# Side-chain recognition between a nanobody and CutA

The target was the periplasmic divalent cation tolerance protein CutA.

Target sequence: MEANIIFTTVPNKEVGDQIANYLVKHKLAACVNILPTVTSIYKWKGKVQKEEELLLMIKSIKQLNVASFEAIKNIHPYDTPEIITVEINDGDPAYLNWISTIIE

Starting nanobody, numbered sequentially along the chain: QVQLVESGGGLVQPGGSLRLSCAASGFTFSKYAMNWYRQVPGQGLEWVTSINTRGYTFYADSVKGRFTVSRDNPKSTVSLQMNSLKPEDTGVYYCMAGRGSHLREKHWGQGTQVTVSS

This is the structural model for those sequences.
Amino acid sequence: MEANIIFTTVPNKEVGDQIANYLVKHKLAACVNILPTVTSIYKWKGKVQKEEELLLMIKSIKQLNVASFEAIKNIHPYDTPEIITVEINDGDPAYLNWISTIIE
Amino acid sequence: QVQLVESGGGLVQPGGSLRLSCAASGFTFSKYAMNWYRQVPGQGLEWVTSINTRGYTFYADSVKGRFTVSRDNPKSTVSLQMNSLKPEDTGVYYCMAGRGSHLREKHWGQGTQVTVSS
């Protein structure tokens, strides 16, 4: 069982809540953290842009990534949402085992 | 030439209803998420609702259960049905078409006034 974190950014708390609740209810994530404020800085049409967003940290397992990416894309208000993952290389065994129970 | 034109605003009593419409031209409407914002007197610009390109909807907590957003891609329009209106819903309502990562491409309408008053 390979635990990982999926990251996606959302424009406000209401959108974050809807995505997070969907993922947990449908057993695509064990836990979702919603971090209140990030500043997204990027270049668009030659200019540096700044947007205030929220960050979702989605704790799940790699086997569910494709289904989770599809769910997020279908719900997300952006047509090209940020959806990236990082592996969890180590952690408290009890917590990591708990994440695995979403497929049981 | 990108253009968004809101209509349907007006004066209504508390508890009443209004239906706003936003007609879009100059871009491929079906590729844009559509959004409603409002400028409430004494407050900044406030997000009200969004509808993504697949029809999934989002609402600010203050309007859930009272407002319904919908889109008609063949007619290039987005609509906002506003029921059970309250004085605090008074403001200028803007539609916004957004696209891309972080919603980086935004086009704004000119706004339509909604006044809820006894």

All structures and binding outcomes here were predicted by computation, and none was measured.

## Mutant 1: T57S/G100D

The nanobody's Thr57, in CDR2, and Gly100, in CDR3, made backbone hydrogen bonds to the target's Gln18 and Asp79, respectively. In the presence of T57S/G100D, predicted binding appeared greatly diminished, and the starting sequence remained the working design. The mutant could not be placed reliably on the target. A new carboxylate beside Asp79 may have been repelled, although the two mutations were not separated.

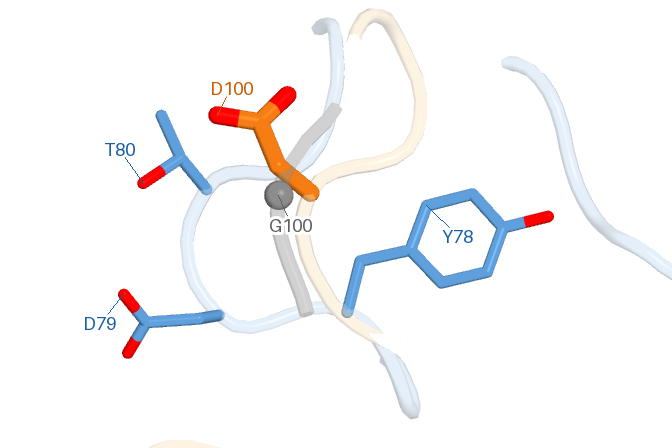
G100D with the target's Tyr78, Asp79 and Thr80, showing the old side chain in gray, the new one in orange and target residues in blue. These views use one predicted model apiece and draw its polar contacts as dashes; the text goes by what most predictions agree on, which may be fewer bonds.

## Mutant 2: K31Y

Lys31, in CDR1, only grazed the target's Asp79. For the K31Y mutant, predicted affinity stayed about level with the working design, and lysine was retained. Tyrosine made equally marginal contact, suggesting that this position lay at the edge of the interface. The nanobody's Glu105 also lost contact with target Trp44, at no evident cost.

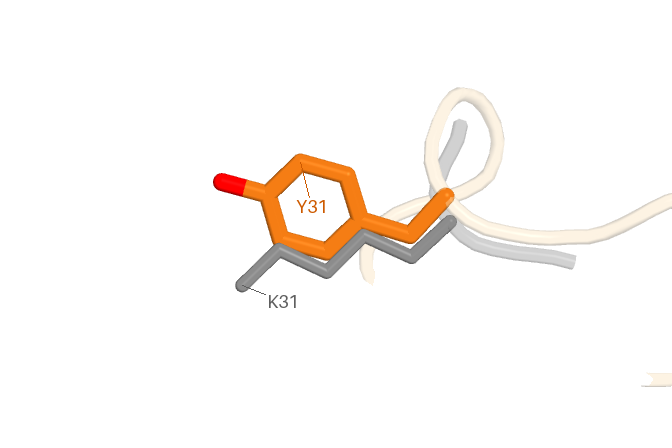
K31Y, with no target residue close enough to be drawn.

## Mutant 3: A33Y

Ala33, also in CDR1, scarcely reached Pro77 in a target loop. Between A33Y and the working design, the advantage in predicted binding went to the mutant, which became the new working design.

Tyr33 rested against Pro77. Proline rings associate well with aromatic side chains, and tyrosine probably filled space that alanine had left empty. In CDR3, Ser101 gained a hydrogen bond to the backbone of target Thr80 and His102 reached target Glu82, while Glu105 lost contact with Trp44.

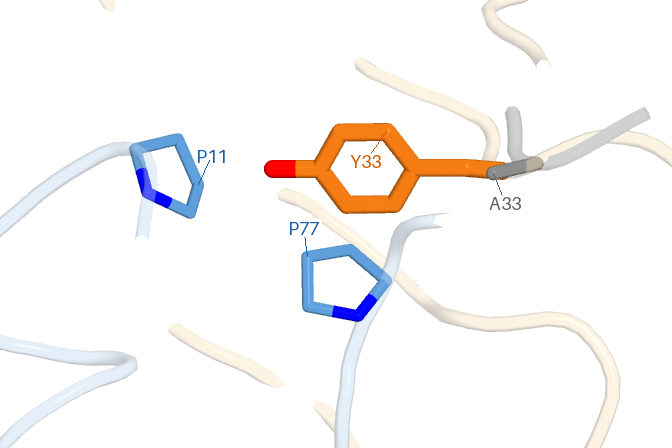
A33Y with the target's Pro11 and Pro77.

## Mutant 4: Y33H

The newly installed Tyr33 lay against the target's Pro77. The predicted effect of Y33H was much weaker binding, so tyrosine stayed. Histidine still touched Pro77, but the nanobody's His102 lost contact with target Ser40 and Glu82. The smaller, more polar ring may have matched the proline poorly and altered the seating of CDR3.

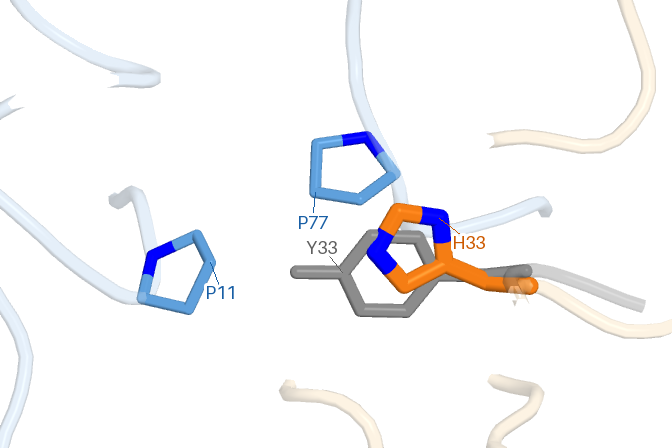
Y33H with the target's Pro11 and Pro77.

## Mutant 5: S101V

Ser101, in CDR3, formed a hydrogen bond to the backbone of target Thr80. With S101V present, modelled binding appeared sharply diminished, and the mutation was dropped. Valine touched Thr80 but had no hydroxyl to offer, and neighboring His102 lost contact with target Glu82. A branched, nonpolar side chain may have been awkward against this polar stretch of loop.

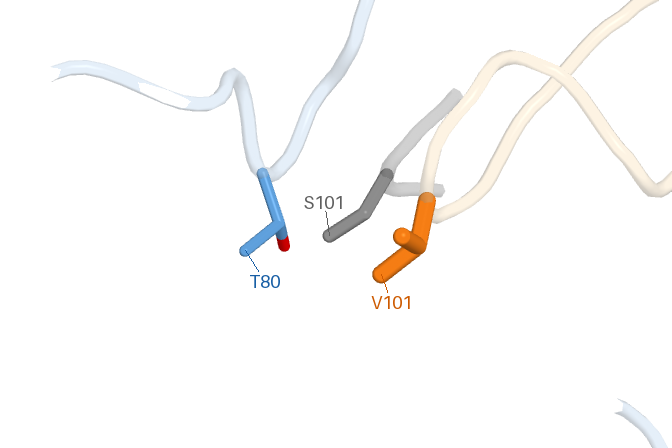
S101V with the target's Thr80.

## Mutant 6: Y56E

Tyr56, in CDR2, leaned on Asn74 and Ile75 in a target helix. For the Y56E mutant, predicted affinity fell relative to the working design, which was kept.

Glutamate retained only the Ile75 contact, and Ser101 lost its hydrogen bond to Thr80. Gains elsewhere did not compensate: the nanobody's Tyr33 reached target Tyr78, Phe58 met Pro77, and His102 hydrogen-bonded to Thr9. Placing a carboxylate beside hydrophobic Ile75, with no polar partner, was a plausible cost.

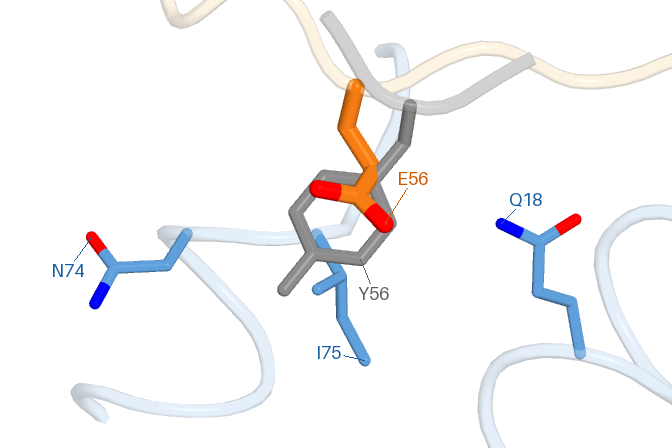
Y56E with the target's Gln18, Asn74 and Ile75.

## Mutant 7: Y33R

Tyr33 supplied an aromatic surface for the target's Pro77. When Y33R was compared with the working design, predicted binding strongly favored the working design, and tyrosine was retained. No dependable bound structure emerged. Arginine's long, charged side chain probably fitted poorly against a proline that could offer it no countercharge.

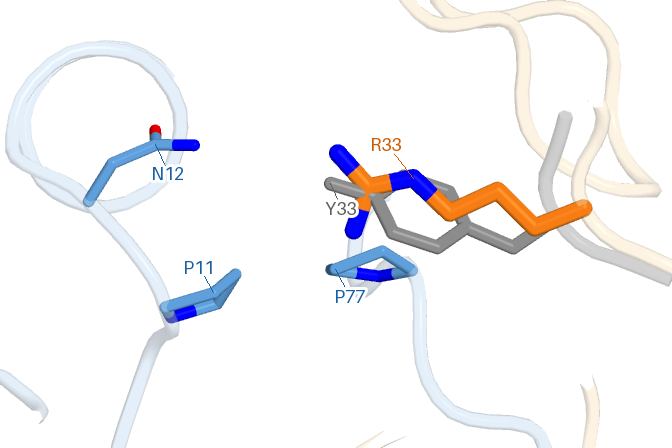
Y33R with the target's Pro11, Asn12 and Pro77.

## Mutant 8: Y33I

The ring of Tyr33, in contact with target Pro77, was next exchanged for an aliphatic side chain. The expected effect of Y33I was far weaker binding, and it was not carried forward. The mutant's position on the target was uncertain. Hydrophobicity alone seemed insufficient, and since alanine had been accommodated, branching close to the backbone may have caused crowding.

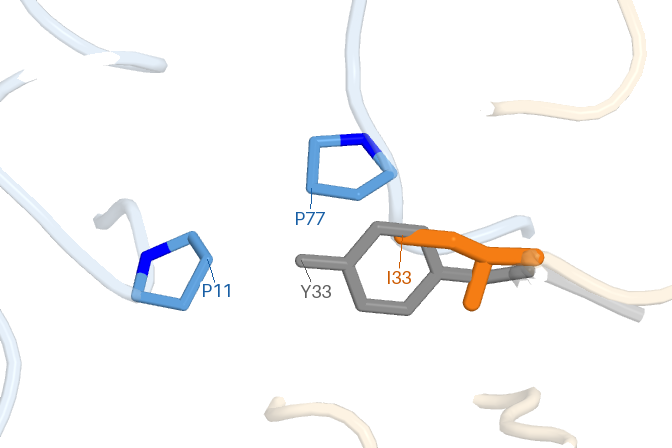
Y33I with the target's Pro11 and Pro77.

## Mutant 9: Y56R/E105D

Tyr56 touched the target's Asn74 and Ile75, whereas Glu105, in CDR3, had no consistent partner. In the presence of Y56R/E105D, predicted binding appeared greatly diminished, and neither mutation was adopted. Arg56 hydrogen-bonded to target Gln18 and stayed against Ile75, while Asp105 touched Trp44. These reasonable-looking contacts did not explain the loss, which could not be assigned to either mutation.

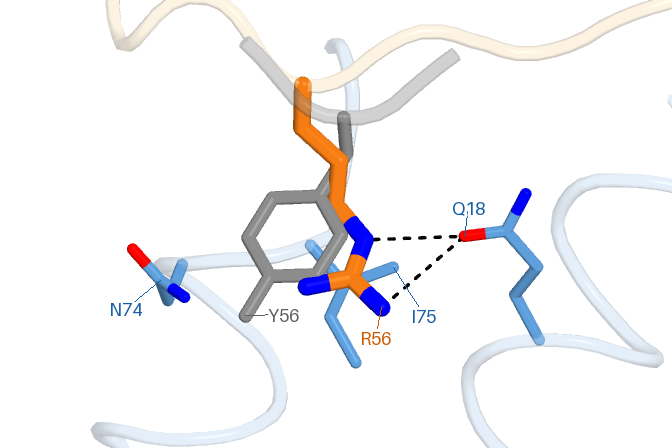
Y56R with the target's Gln18, Asn74 and Ile75.

## Mutant 10: S101V/R104E

Ser101 bonded to the backbone of target Thr80. Arg104 lay against Tyr42 and Trp44 on a target strand, and its backbone formed a hydrogen bond to Trp44. For the S101V/R104E mutant, predicted affinity fell, leaving the working design unchanged.

Glu104 preserved the arginine's contacts, suggesting that they did not depend on positive charge. Val101 again touched Thr80 without a hydrogen bond. Gly100 gained a backbone-to-backbone bond with target Asp79, but His102 lost Ser40 and Glu82. The decline was milder than with S101V alone, so R104E may have offset part of it.

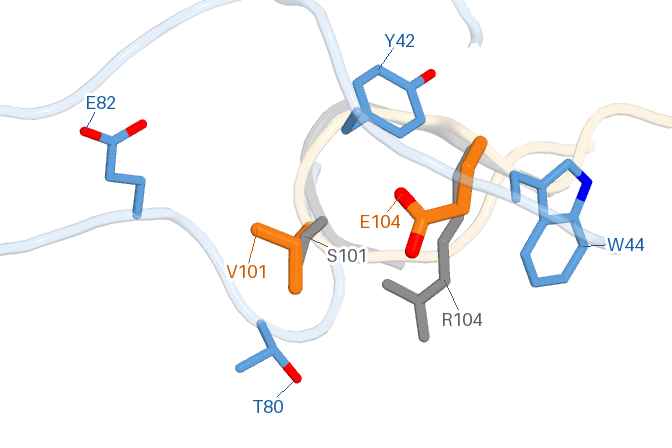
S101V/R104E with the target's Tyr42, Trp44, Thr80 and Glu82.

## Mutant 11: Y33K

Tyr33 still provided the CDR1 contact with target Pro77. Between Y33K and the working design, the predicted advantage lay heavily with the working design, which was retained. As with arginine, no reliable binding geometry was found. A flexible chain ending in a charge was probably a poor substitute for a flat ring at this nonpolar spot.

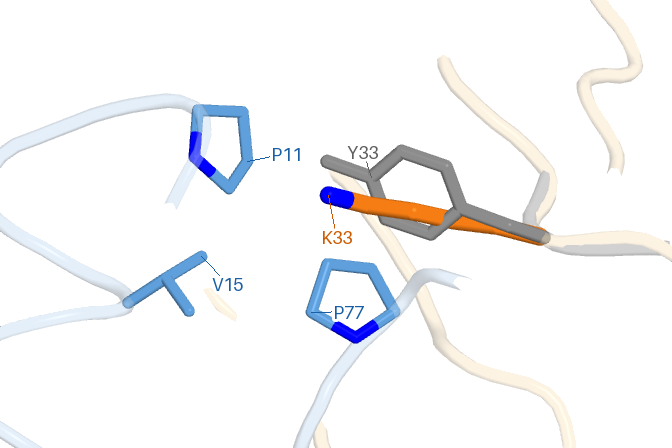
Y33K laid onto the earlier design's pose, with the target's Pro11, Val15 and Pro77.

## Mutant 12: N52L/H102K

Asn52, in CDR2, hydrogen-bonded to the backbone of target Asn74 and Ile75. His102, in CDR3, sat among the target's Ser40, Tyr42, Glu53 and Glu82, with a hydrogen bond to Glu53. The predicted effect of N52L/H102K was much weaker binding, and both mutations were discarded.

The complex could not be modelled with confidence. Leucine could not reproduce the amide's hydrogen bonds, and lysine, although complementary in charge to the glutamates, lacked histidine's shape. Either mutation could have been responsible.

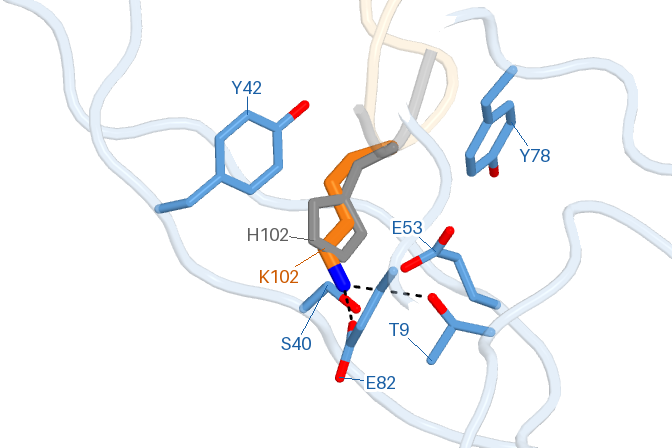
H102K with the target's Thr9, Ser40, Tyr42, Glu53, Tyr78 and Glu82.

## Mutant 13: Y56R/L103G

Tyr56 rested on the target's Asn74 and Ile75, and Leu103, in CDR3, on its Tyr78. In the presence of Y56R/L103G, predicted binding appeared enhanced, and this mutant became the working design.

Arg56 hydrogen-bonded to Gln18 while remaining against Ile75, a natural use of a long aliphatic stem with a polar tip. Gly103 hardly touched Tyr78, which the nanobody's Tyr33 now reached. Ser101 traded its hydrogen bond for simple contact with Thr80, so that bond was apparently dispensable.

Arg56 had made the same contacts in mutant 9, with the opposite outcome, so the accompanying mutation evidently mattered. Removing the leucine may have let CDR3 and Tyr33 settle differently around Tyr78, but neither mutation was tested alone.

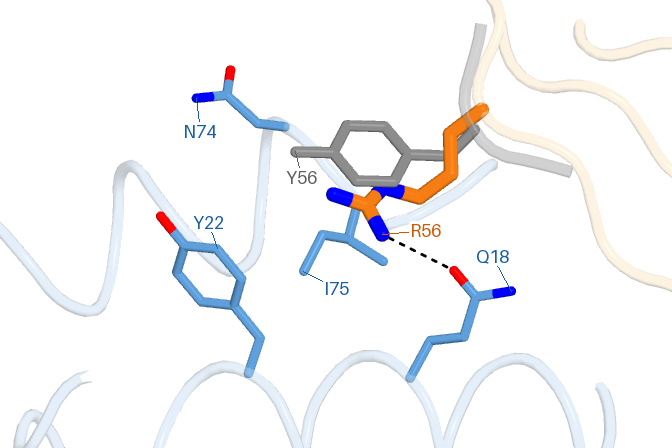
Y56R with the target's Gln18, Tyr22, Asn74 and Ile75.

## Mutant 14: H102L/K106R

His102 still bonded to target Glu53 and touched Ser40, Tyr42 and Glu82, while Lys106, also in CDR3, formed a salt bridge with target Glu51. For the H102L/K106R mutant, predicted affinity fell steeply, and the working design was kept. No trustworthy complex was obtained. Arginine conserved the charge at position 106, making a nonpolar leucine among glutamates the likelier cause, though this was not isolated.

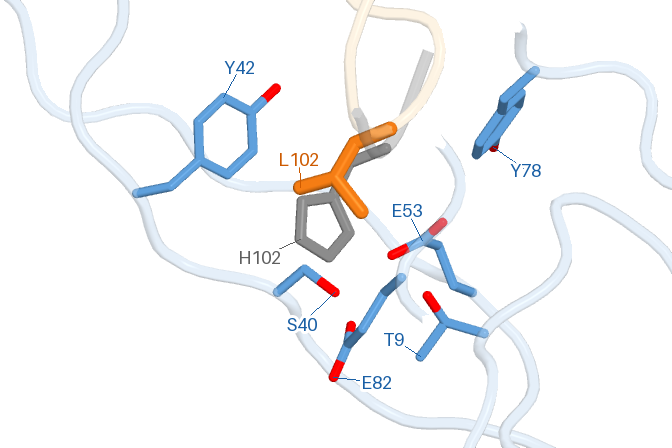
H102L with the target's Thr9, Ser40, Tyr42, Glu53, Tyr78 and Glu82.

## Mutant 15: R56V/T57S

Arg56 bonded to the target's Gln18 and touched Ile75, and the backbone of Thr57 also bonded to Gln18. The comparison of R56V/T57S with the working design was roughly a tie in predicted binding, and the mutations were not adopted.

Ser57 kept the backbone bond, while Val56 only brushed Gln18, Asn74 and Ile75. The nanobody's Asn52 and Phe58 lost contact with target Pro77 and Glu14, respectively. Arginine's hydrogen bond therefore seemed nonessential. The tolerance of serine here also pointed toward G100D as the problem in mutant 1, although the backgrounds differed.

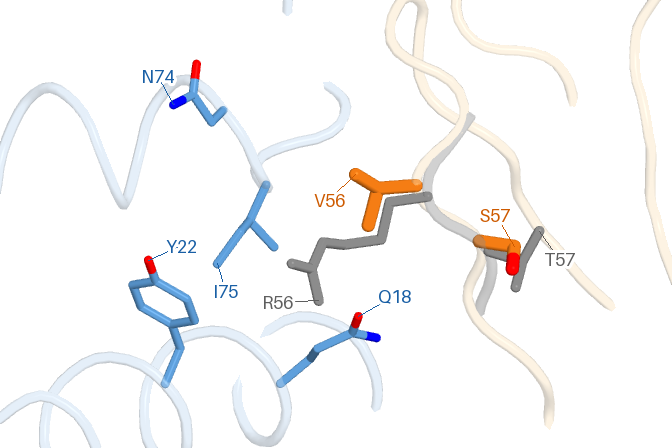
R56V/T57S with the target's Gln18, Tyr22, Asn74 and Ile75.

## Mutant 16: H102E

His102 lay against the target's Ser40, Tyr42 and Glu82 and hydrogen-bonded to Glu53. The predicted effect of H102E was far weaker binding, so histidine was retained.

Glu102 kept the Tyr42 contact but brought its negative charge close to Glu53 and Glu82. Added contact between Arg56 and target Gln18 did not compensate. Repulsion and the lost hydrogen bond were the likely causes. Together with the lysine and leucine mutants, this suggested that the site preferred a compact ring able to donate a hydrogen bond.

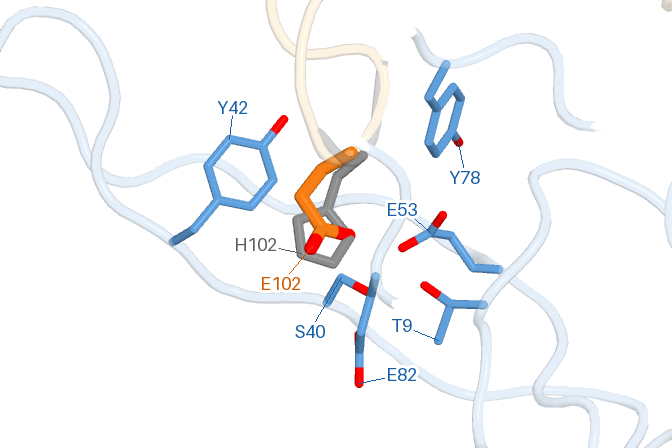
H102E with the target's Thr9, Ser40, Tyr42, Glu53, Tyr78 and Glu82.

## Mutant 17: R56T/G100H

Arg56 engaged the target's Gln18 and Ile75, and the backbone of Gly100 bonded to its Asp79. In the presence of R56T/G100H, modelled binding appeared greatly diminished, and the working design stood.

The mutant had no well-defined position on the target. Valine, similar in shape to threonine, had been tolerated at position 56, whereas both mutants that replaced Gly100 fared badly. Close approach to Asp79 may have left no room for a side chain, although Gly100 was never mutated alone.

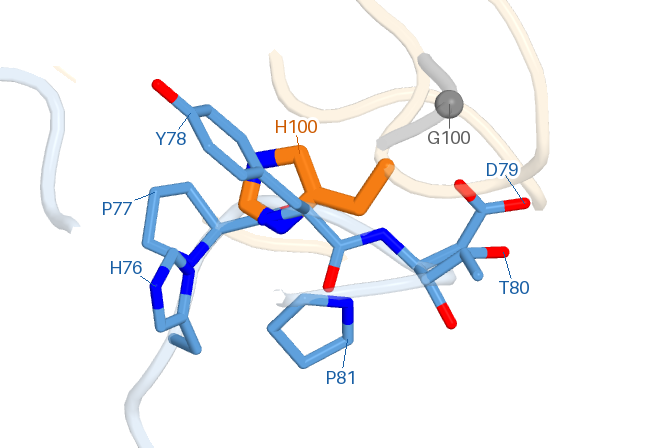
G100H laid onto the earlier design's pose, with the target's His76, Pro77, Tyr78, Asp79, Thr80 and Pro81.

## The final design and the preferences of CutA

The best design was mutant 13, which carried A33Y/Y56R/L103G. It was predicted to bind far better than the starting nanobody, and its interface was modelled with moderate confidence.

Final sequence: QVQLVESGGGLVQPGGSLRLSCAASGFTFSKYYMNWYRQVPGQGLEWVTSINTRGRTFYADSVKGRFTVSRDNPKSTVSLQMNSLKPEDTGVYYCMAGRGSHGREKHWGQGTQVTVSS

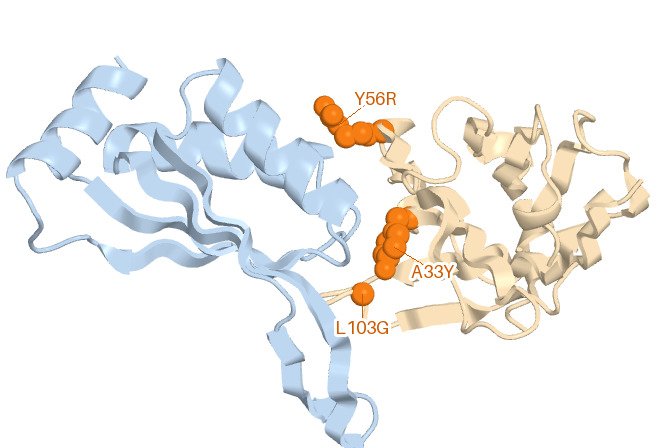
The whole final complex, with the target in pale blue, the nanobody in pale orange and the side chains that differ from the start as orange spheres.

The predictions favored close complementarity to the target loop from Pro77 to Thr80. Tyrosine at nanobody position 33 covered Pro77 and Tyr78, where histidine, isoleucine, arginine and lysine all fared badly. Glycine at 100 and serine rather than valine at 101 suited the close approach to Asp79 and Thr80, alongside a salt bridge from Arg99 to Asp79. Glycine at 103 was favored in combination with Arg56.

On the target's strands, the predictions favored histidine at nanobody position 102, bonded to Glu53, and strongly disfavored an acid there. Arg104 lay against Tyr42 and Trp44, apparently without needing its charge, and Lys106 paired with Glu51.

Along the target's helices, the nanobody's Asn52 bonded to the backbone of Asn74 and Ile75, the backbone of residue 57 held Gln18, and Phe58 covered Val15 and Ile75, although their individual contributions were not isolated. Position 56 accepted tyrosine, arginine or valine in suitable backgrounds, and position 31 accepted lysine or tyrosine. Overall, the predictions argued against charged or branched side chains at 33, added bulk at 100 and 101, and new negative charge beside the target's Ile75, Glu53 and Glu82, and probably its Asp79.